The surface covered by this binder, on a YCII-related domain-containing protein from the Terrabacteria group, comprised a long helical stretch, the strand that follows it and the adjoining loops. The binder was a 64-residue minibinder with two helices joined by a short loop. All structures and binding outcomes below were predicted in silico, and none was measured.

Target sequence: MKYLFLLYGTPLDEQSAEEQRETYTAYKAANEALAKAGVLIDCAPLQPVSASTTVQVRDGETLLTDGPAAEIKEHFGGYTLVECADLDEALRWAALMPAANGGSVEVRPLVPVEVPA

Starting binder sequence: SAEFERFRRRQAPAFDPLLRNLLRMGGLSEEEKREMMREFADYMADIREAFEARDRRRRRARAS

Predicted structure:
């Protein structure tokens, strides 16, 4: 079963240079542990929310708004994708992510899909 | 592997704002920057090996 970890941490612009180095080191360690256990599929950091654009189509017209969609948390900084046996295992892995320690990790199961041969 | 190559691209300094910020900080010497890049290369090598080991296990499981 695949699970998406939505990582909500302290924004980079609120961290000192030393705090940023510590955060990077902690994410490297967590990702190595996930990879060695064979559960890591993918991960990516996101650019700051100030770099986002929201796209809508209304009455056939494309509307572009600078910034995130309404109600998106400002601290959404990245994701991790894992494959493991069940939700209990996924939650144990999520607890190792640095975002869980000072922020939050939202764990969302993926809808199962068949992979074509 | 293709899975590792996709993973690696997302970790590159051009696309990781945390690593990019660390490399651009004015307080780092050239020696410190080289060390950070060596650490990044070692980290990528460790992840590559883990992905390759998983691929070998998956192939063996399929063959049995």
């Amino acid at each position: 079963m695949k699970y998406l970890f939505l990582l909500y941490g302290t924004p980079l612009d609120e961290q000192s240079a030393e705090e940023q180095r510590e955060t990077y080191t902690a994410y490297k360690a967590a990702n190595e542990a996930l990879a060695k256990a064979g559960v890591l599929i993918d991960c990516a950091p996101l650019q700051p929310v100030s770099a986002s654009t929201t796209v809508q189509v209304r009455d056939g017209e494309t509307l572009l708004t600078d910034g995130p969609a309404a109600e998106i948390k400002e601290h959404f900084g990245g994701y991790t994708l894992v494959e493991c046996a069940d939700l209990d295992e996924a939650l144990r892995w999520a607890a190792l992510m640095p975002a869980a320690n000072g922020g939050s990790v939202e764990v969302r199961p993926l809808v199962p899909v068949e992979v074509p041969a | 592997s293709a899975e590792f190559e996709r993973f690696r691209r997302r970790q590159a300094p051009a696309f990781d704002p945390l690593l990019r910020n660390l490399l651009r900080m004015g307080g780092l010497s050239e020696e410190e920057k080289r060390e950070m890049m060596r650490e990044f290369a070692d980290y990528m090598a460790d992840i590559r090996e883990a992905f390759e080991a998983r691929d070998r296990r998956r192939r063996r499981a399929r063959a049995s």

Each mutant was built on, and compared with, the best design so far, termed the reference. The starting binder was the first reference. Mutations always refer to the binder.

Predicted affinity following Gln11Leu+Arg20Glu+Arg54Gln turned out lower, and the mutant could not be placed reliably on the target. Binder Gln11, in helix 1, had hydrogen-bonded to the backbone of target Cys43, which a leucine side chain cannot do. Binder Arg54, in helix 2, had bonded to the backbones of target Gly38 and Leu40, whereas binder Arg20 had no steady contact. Disrupting either polar anchor could explain the loss.

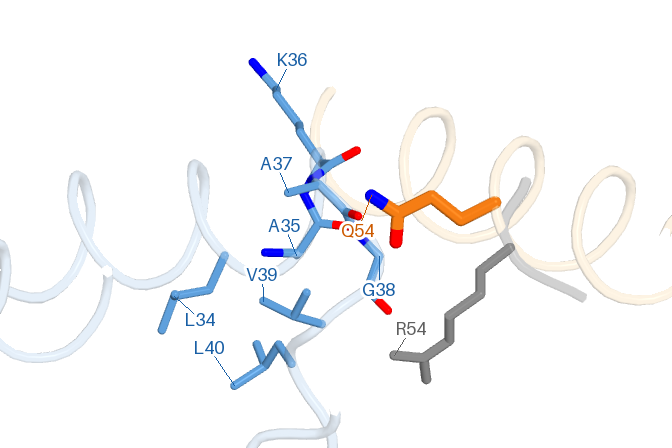
Arg54Gln laid onto the reference pose near target Gly38 and Leu40, with the old side chain gray, the new one orange and target residues blue. Only one of the repeated predictions is pictured each time, with dashes for its possible hydrogen bonds; the description keeps to bonds found in a majority of the models.

Judged against the reference, Asp16Ala+Tyr43Glu+Arg54Tyr conferred diminished predicted binding and left the pose uncertain. Binder Asp16 had rested against target Pro45, while binder Tyr43 had lain along target Lys28, Asn31 and Glu32 and hydrogen-bonded to Asn31. Glutamate there removed a broad ring and could have set one acid against another. With the Arg54 anchor also replaced, no single cause could be assigned.

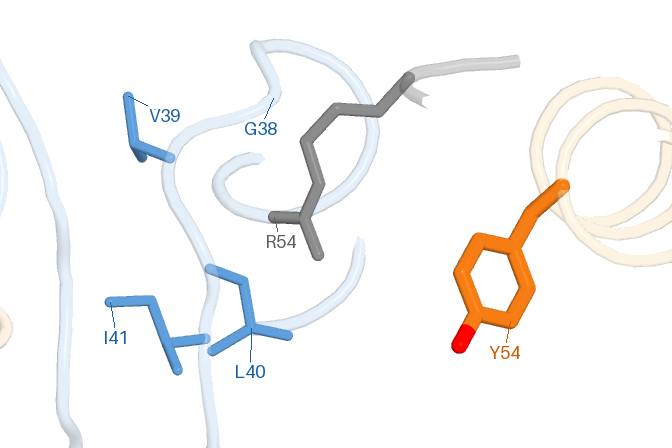
Arg54Tyr overlaid on the reference pose beside target Gly38, Val39 and Leu40.

What Ala50Gly did, in essence, was leave modelled binding as it was, and it was not retained. The alanine methyl in helix 2 had met target Ala35 and Lys36, which glycine only grazed. Binder Ile47 gained contact with target Asn31 and Leu40, perhaps in compensation, while binder Pro17 lost target Gln47.

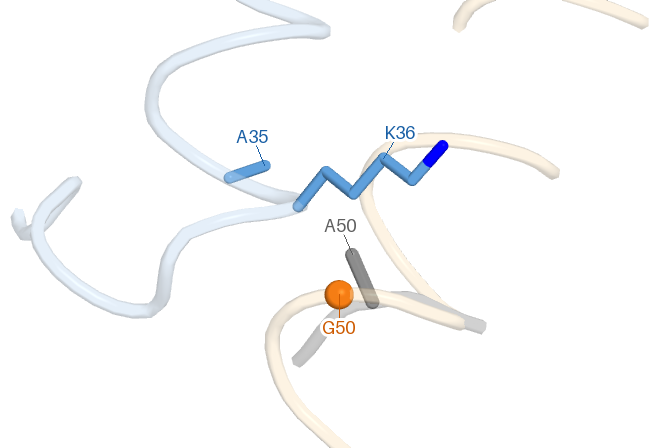
Ala50Gly opposite target Ala35 and Lys36.

Computed affinity following Glu5Pro was lower, and no dependable pose emerged. Binder Glu5 had made no steady contact, so lost contacts did not explain the result. Proline lacks a backbone amide hydrogen and may have distorted helix 1 just ahead of the interface residue Phe7.

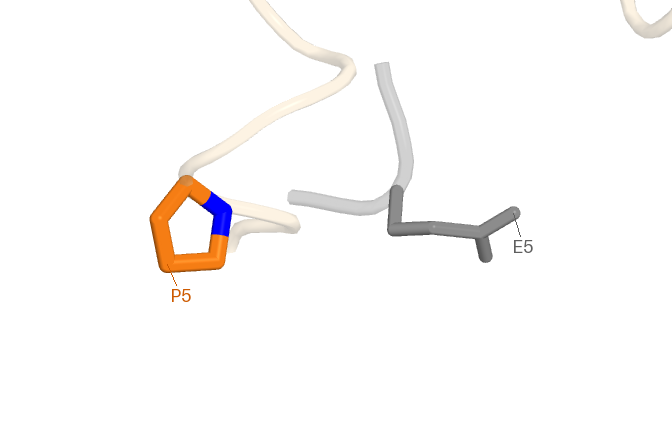
Glu5Pro superposed on the reference pose, with no target residue near enough to draw.

Relative to the reference, Ala50Tyr weakened predicted binding, and the binder's placement became unreliable. The alanine had sat directly against target Ala35 and Lys36. Since glycine had been tolerated here, the likeliest reading was that helix 2 passed too close to the target to admit an aromatic ring.

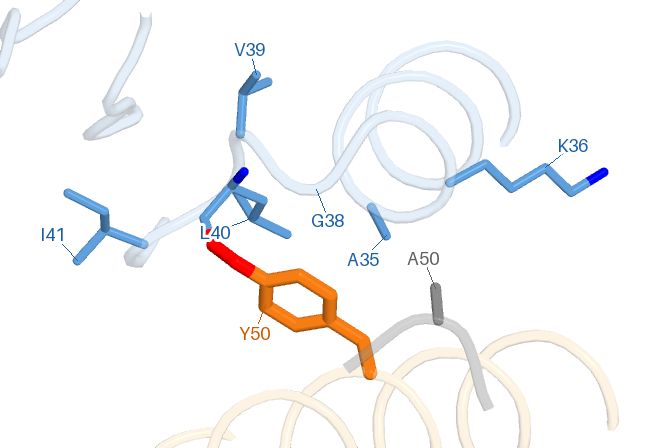
Ala50Tyr beside target Ala35, Lys36, Gly38 and Leu40.

The effect of Arg57Glu was to leave expected binding about the same, and the reference stood. The arginine, late in helix 2, had only brushed target Gly38, and the glutamate found no steady partner. Tolerance of a charge reversal suggested that this position contributed little.

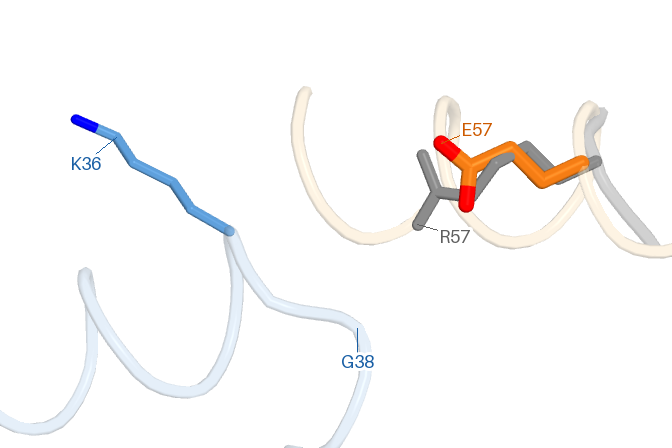
Arg57Glu near target Lys36 and Gly38.

Affinity after Leu18Asp+Leu28Met+Arg57Asp was predicted to be lower, with no well-defined binding mode. Binder Leu18, in helix 1, had nestled against target Leu12 and Tyr24, whereas loop residue Leu28 and helix 2 residue Arg57 had merely skimmed target Arg21 and Gly38, respectively. Placing a carboxylate in a nonpolar patch costs it its hydration, making Leu18Asp the most plausible cause, although it was not tested alone.

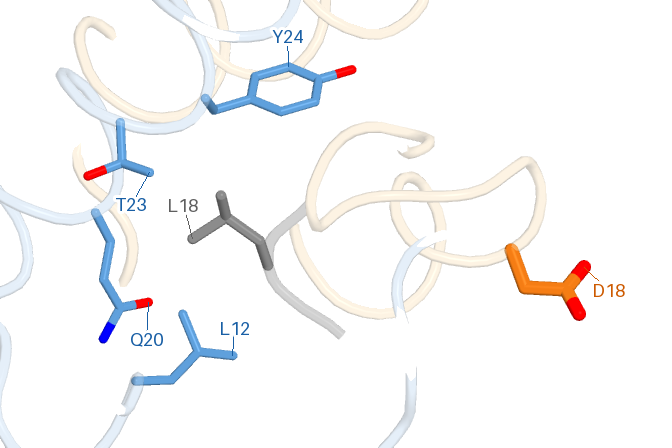
Leu18Asp laid onto the reference pose among target Leu12, Gln20, Thr23 and Tyr24.

Compared with the reference, Phe7Val gave poorer modelled binding and an uncertain pose. The phenylalanine in helix 1 had covered target Leu40 and Cys43. Valine is also hydrophobic, but it is shorter and less suited to a helix, so reach or helix stability probably mattered in addition to nonpolar character.

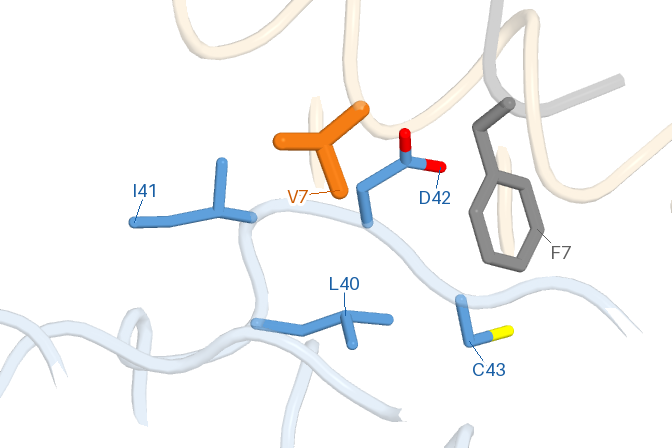
Phe7Val overlaid on the reference pose beside target Leu40, Ile41, Asp42 and Cys43.

What Asp46Val did was boost predicted binding, and this mutant became the reference. The aspartate in helix 2 had held its negative charge close to target Glu32, whereas valine lay against that same residue. Relief of the repulsion, together with the new nonpolar contact, appeared to outweigh the contacts lost between binder Pro17 and target Gln47 and between binder Ala50 and target Lys36.

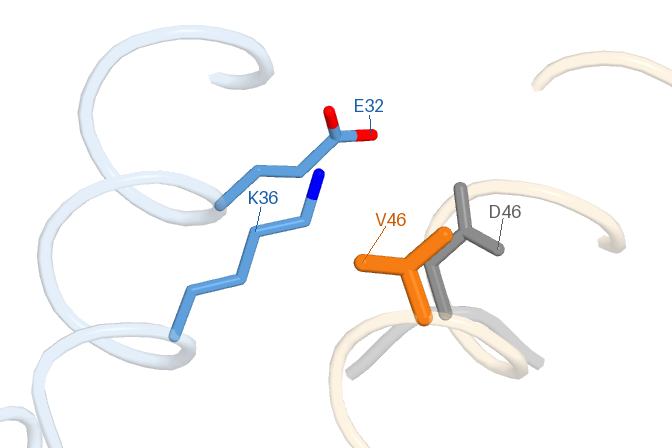
Asp46Val facing target Glu32 and Lys36.

Predicted affinity following Pro13Ala+Lys33Glu+Ala50Gly turned out higher, and all three mutations were carried forward. Positions 13, in helix 1, and 33, in helix 2, had no steady contact before or after, and Gly50 only grazed target Ala35, which the alanine had pressed against. The pose shifted, bringing binder Leu18 against target Arg21 and binder Ile47 against target Asn31. Binder Arg10 no longer lay against target Asp42, binder Leu22 left target Gln20, and binder Gln11 lost its hydrogen bond to target Cys43.

These exchanges did not clearly explain the gain. Removing a proline may have regularized helix 1, but that mutation was not isolated, and Ala50Gly alone had been neutral in the starting binder.

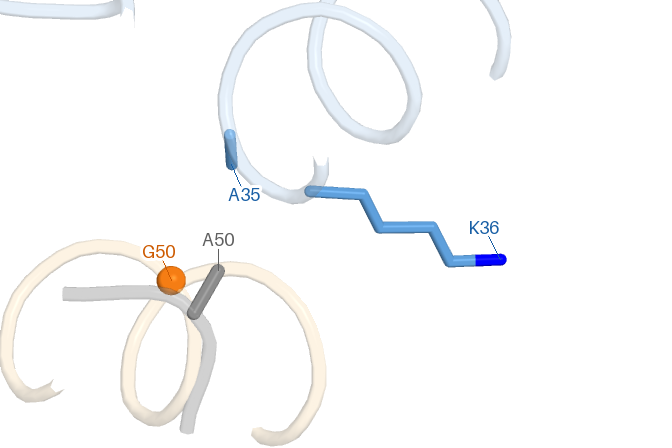
Ala50Gly in the triple mutant, next to target Ala35 and Lys36.

Judged against the new reference, Pro17Tyr conferred greatly improved predicted binding and was adopted. The proline in helix 1 had by then no steady contact, whereas tyrosine reached target Leu12 and Gln47. Binder Gln11 regained its bond to the target Cys43 backbone, and binder Ala14 and Met25 met target Pro45 and Ser16, respectively, although binder Leu18 drew away from target Gln20 and Arg21. The ring probably covered previously unused surface, and the loss of a helix-interrupting proline may also have helped.

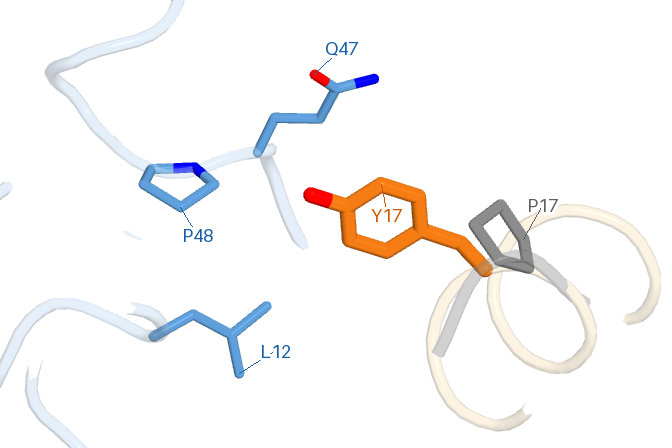
Pro17Tyr near target Leu12, Gln47 and Pro48, with the previous binder laid onto the new pose.

In essence, Asn21Gln+Met37Arg+Asp42Glu left computed binding where it was, and the Pro17Tyr design remained the reference. Binder Asn21, in helix 1, had hydrogen-bonded to target Gln20, with which the longer glutamine made only glancing contact. Binder positions 37 and 42, in helix 2, had no steady partner in either form.

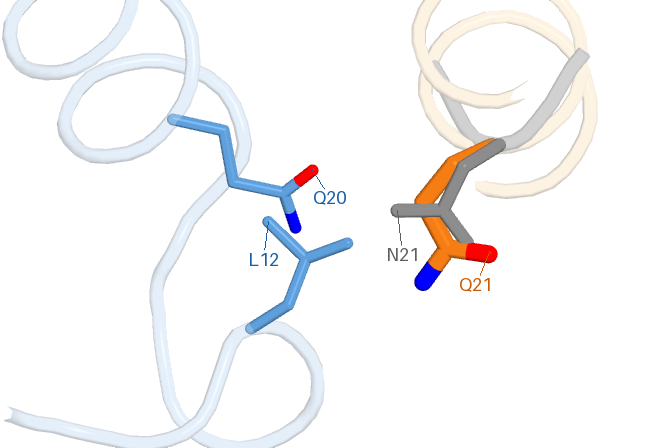
Asn21Gln in the triple mutant, near target Leu12 and Gln20.

Expected affinity following Asn21Gln alone was essentially unchanged, and the mutation was set aside. The hydrogen bond to target Gln20 again gave way to a slight touch. That bond evidently added little, as is common for polar pairs that water can satisfy equally well.

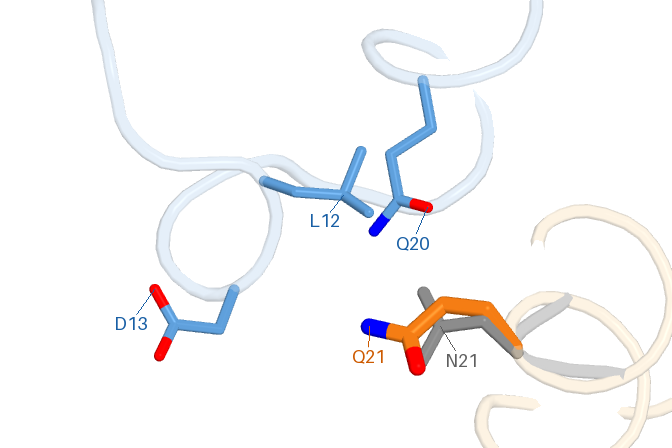
Asn21Gln alone, near target Leu12, Asp13 and Gln20.

Against the reference, Asp42Glu conferred no appreciable change in predicted binding and was not kept. The mutation preserved the charge and added one methylene at a binder position where neither acid steadily engaged the target.

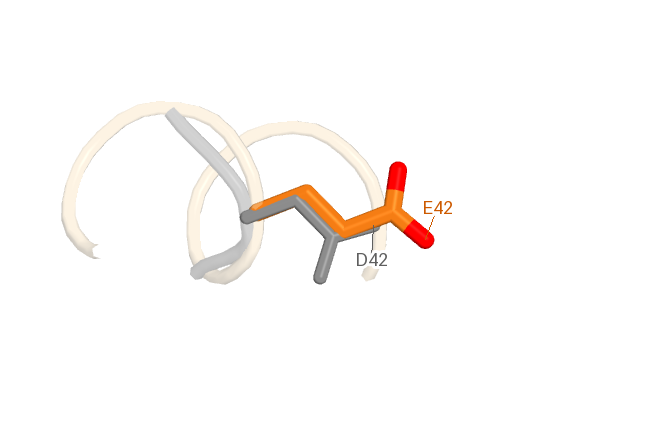
Asp42Glu on the binder, with no target residue in drawing range.

What Ala2Glu did was leave modelled binding much as before, so the reference stayed. Neither residue made steady contact from the start of helix 1. An acid can stabilize a helix N-terminus, but no benefit was apparent at the interface.

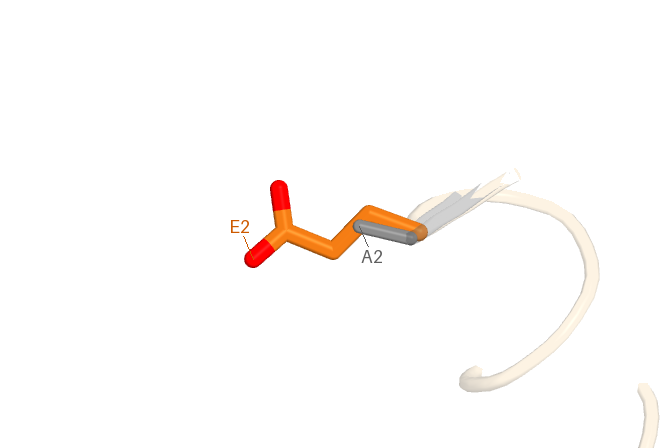
Ala2Glu, with no target residue close enough to show.

Computed affinity following Met37Arg turned out about the same, and the mutation was dropped. Neither methionine nor arginine engaged the target steadily from this part of helix 2. Each component of Asn21Gln+Met37Arg+Asp42Glu had thus been neutral alone, which argued against hidden gains and losses cancelling in that mutant.

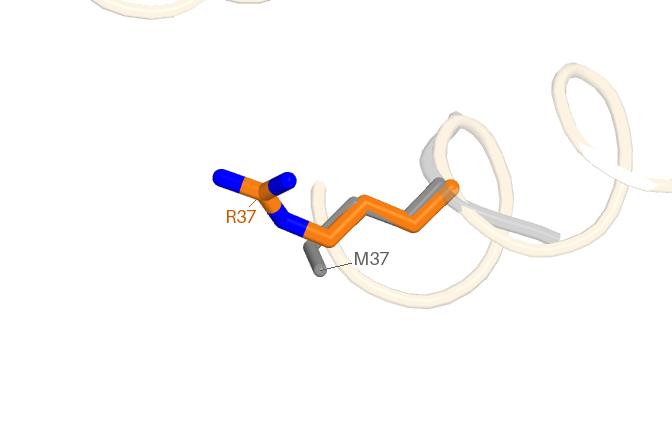
Met37Arg, with no target residue near enough to appear.

Measured against the reference in the model, Arg20Ala+Leu23Lys+Asp42Glu made no real difference to predicted binding and was not adopted. None of these binder positions had a steady target contact before or after. Helix 1 lost a positive charge at position 20 and gained one at position 23, and both sites appeared tolerant.

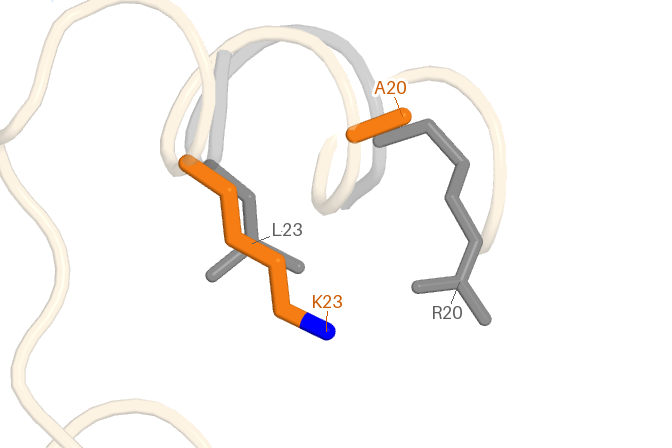
Arg20Ala and Leu23Lys, with no target residue close enough to draw.

The effect of Leu18Tyr+Glu39Ala+Arg54Lys was to reduce predicted binding, and the reference was retained. Binder Leu18 had contacted target Tyr24, and tyrosine extended this to target Leu12 and Pro45. Binder position 39 only brushed target Lys28 as either residue, and Lys54 kept the arginine's contact with target Gly38 and its bond to the target Leu40 backbone. Binder Ile47, however, lost target Leu40. That loss, crowding by the new ring or weaker attraction to target Lys28 may have contributed, but the contacts did not settle which.

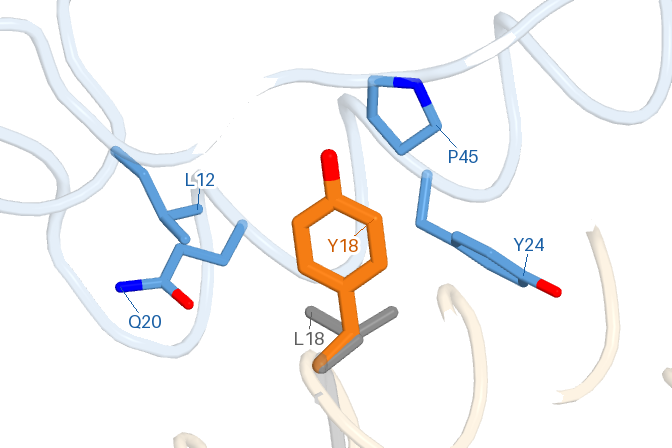
Leu18Tyr among target Leu12, Gln20, Tyr24 and Pro45.

The best design overall was therefore Pro13Ala+Pro17Tyr+Lys33Glu+Asp46Val+Ala50Gly. It was predicted to bind far better than the starting binder, with a confidently modelled interface.

Final binder sequence: SAEFERFRRRQAAAFDYLLRNLLRMGGLSEEEEREMMREFADYMAVIREGFEARDRRRRRARAS

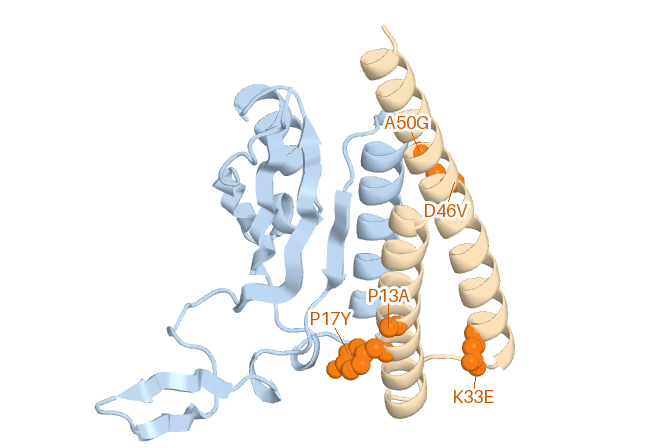
The final complex, with the target pale blue, the binder pale orange and the side chains that differ from the start shown as orange spheres.

Taken together, the predictions favored a binder that covered two nonpolar regions of the target. Around target Leu40 and Cys43, they favored a large hydrophobic residue at binder position 7, supported by binder Ile47 and Phe51. Around target Leu12 and Tyr24, they favored tyrosine at position 17, which gave the one large single-step gain, alongside binder Phe15 and Leu18. Along the target helix, binder Tyr43 lay over Lys28, Asn31 and Glu32, position 46 did better with valine than with an acid, and position 50 accepted the small alanine or glycine.

Polar contacts framed these regions. Binder Gln11 and Arg54 bonded to the target backbone, and binder Arg10, Glu32 and Arg58 formed salt bridges with target Asp42, Arg21 and Glu83, respectively, although none was tested alone. The predictions disfavored an acid facing target Glu32, a bulky ring at position 50, valine at position 7 and proline at position 5 or 17. Replacing Leu18, Tyr43 or Arg54 also accompanied poorer predicted binding, but only in combined mutants. The substitutions tried at peripheral binder positions 2, 21, 37, 42 and 57 had little predicted effect when made singly.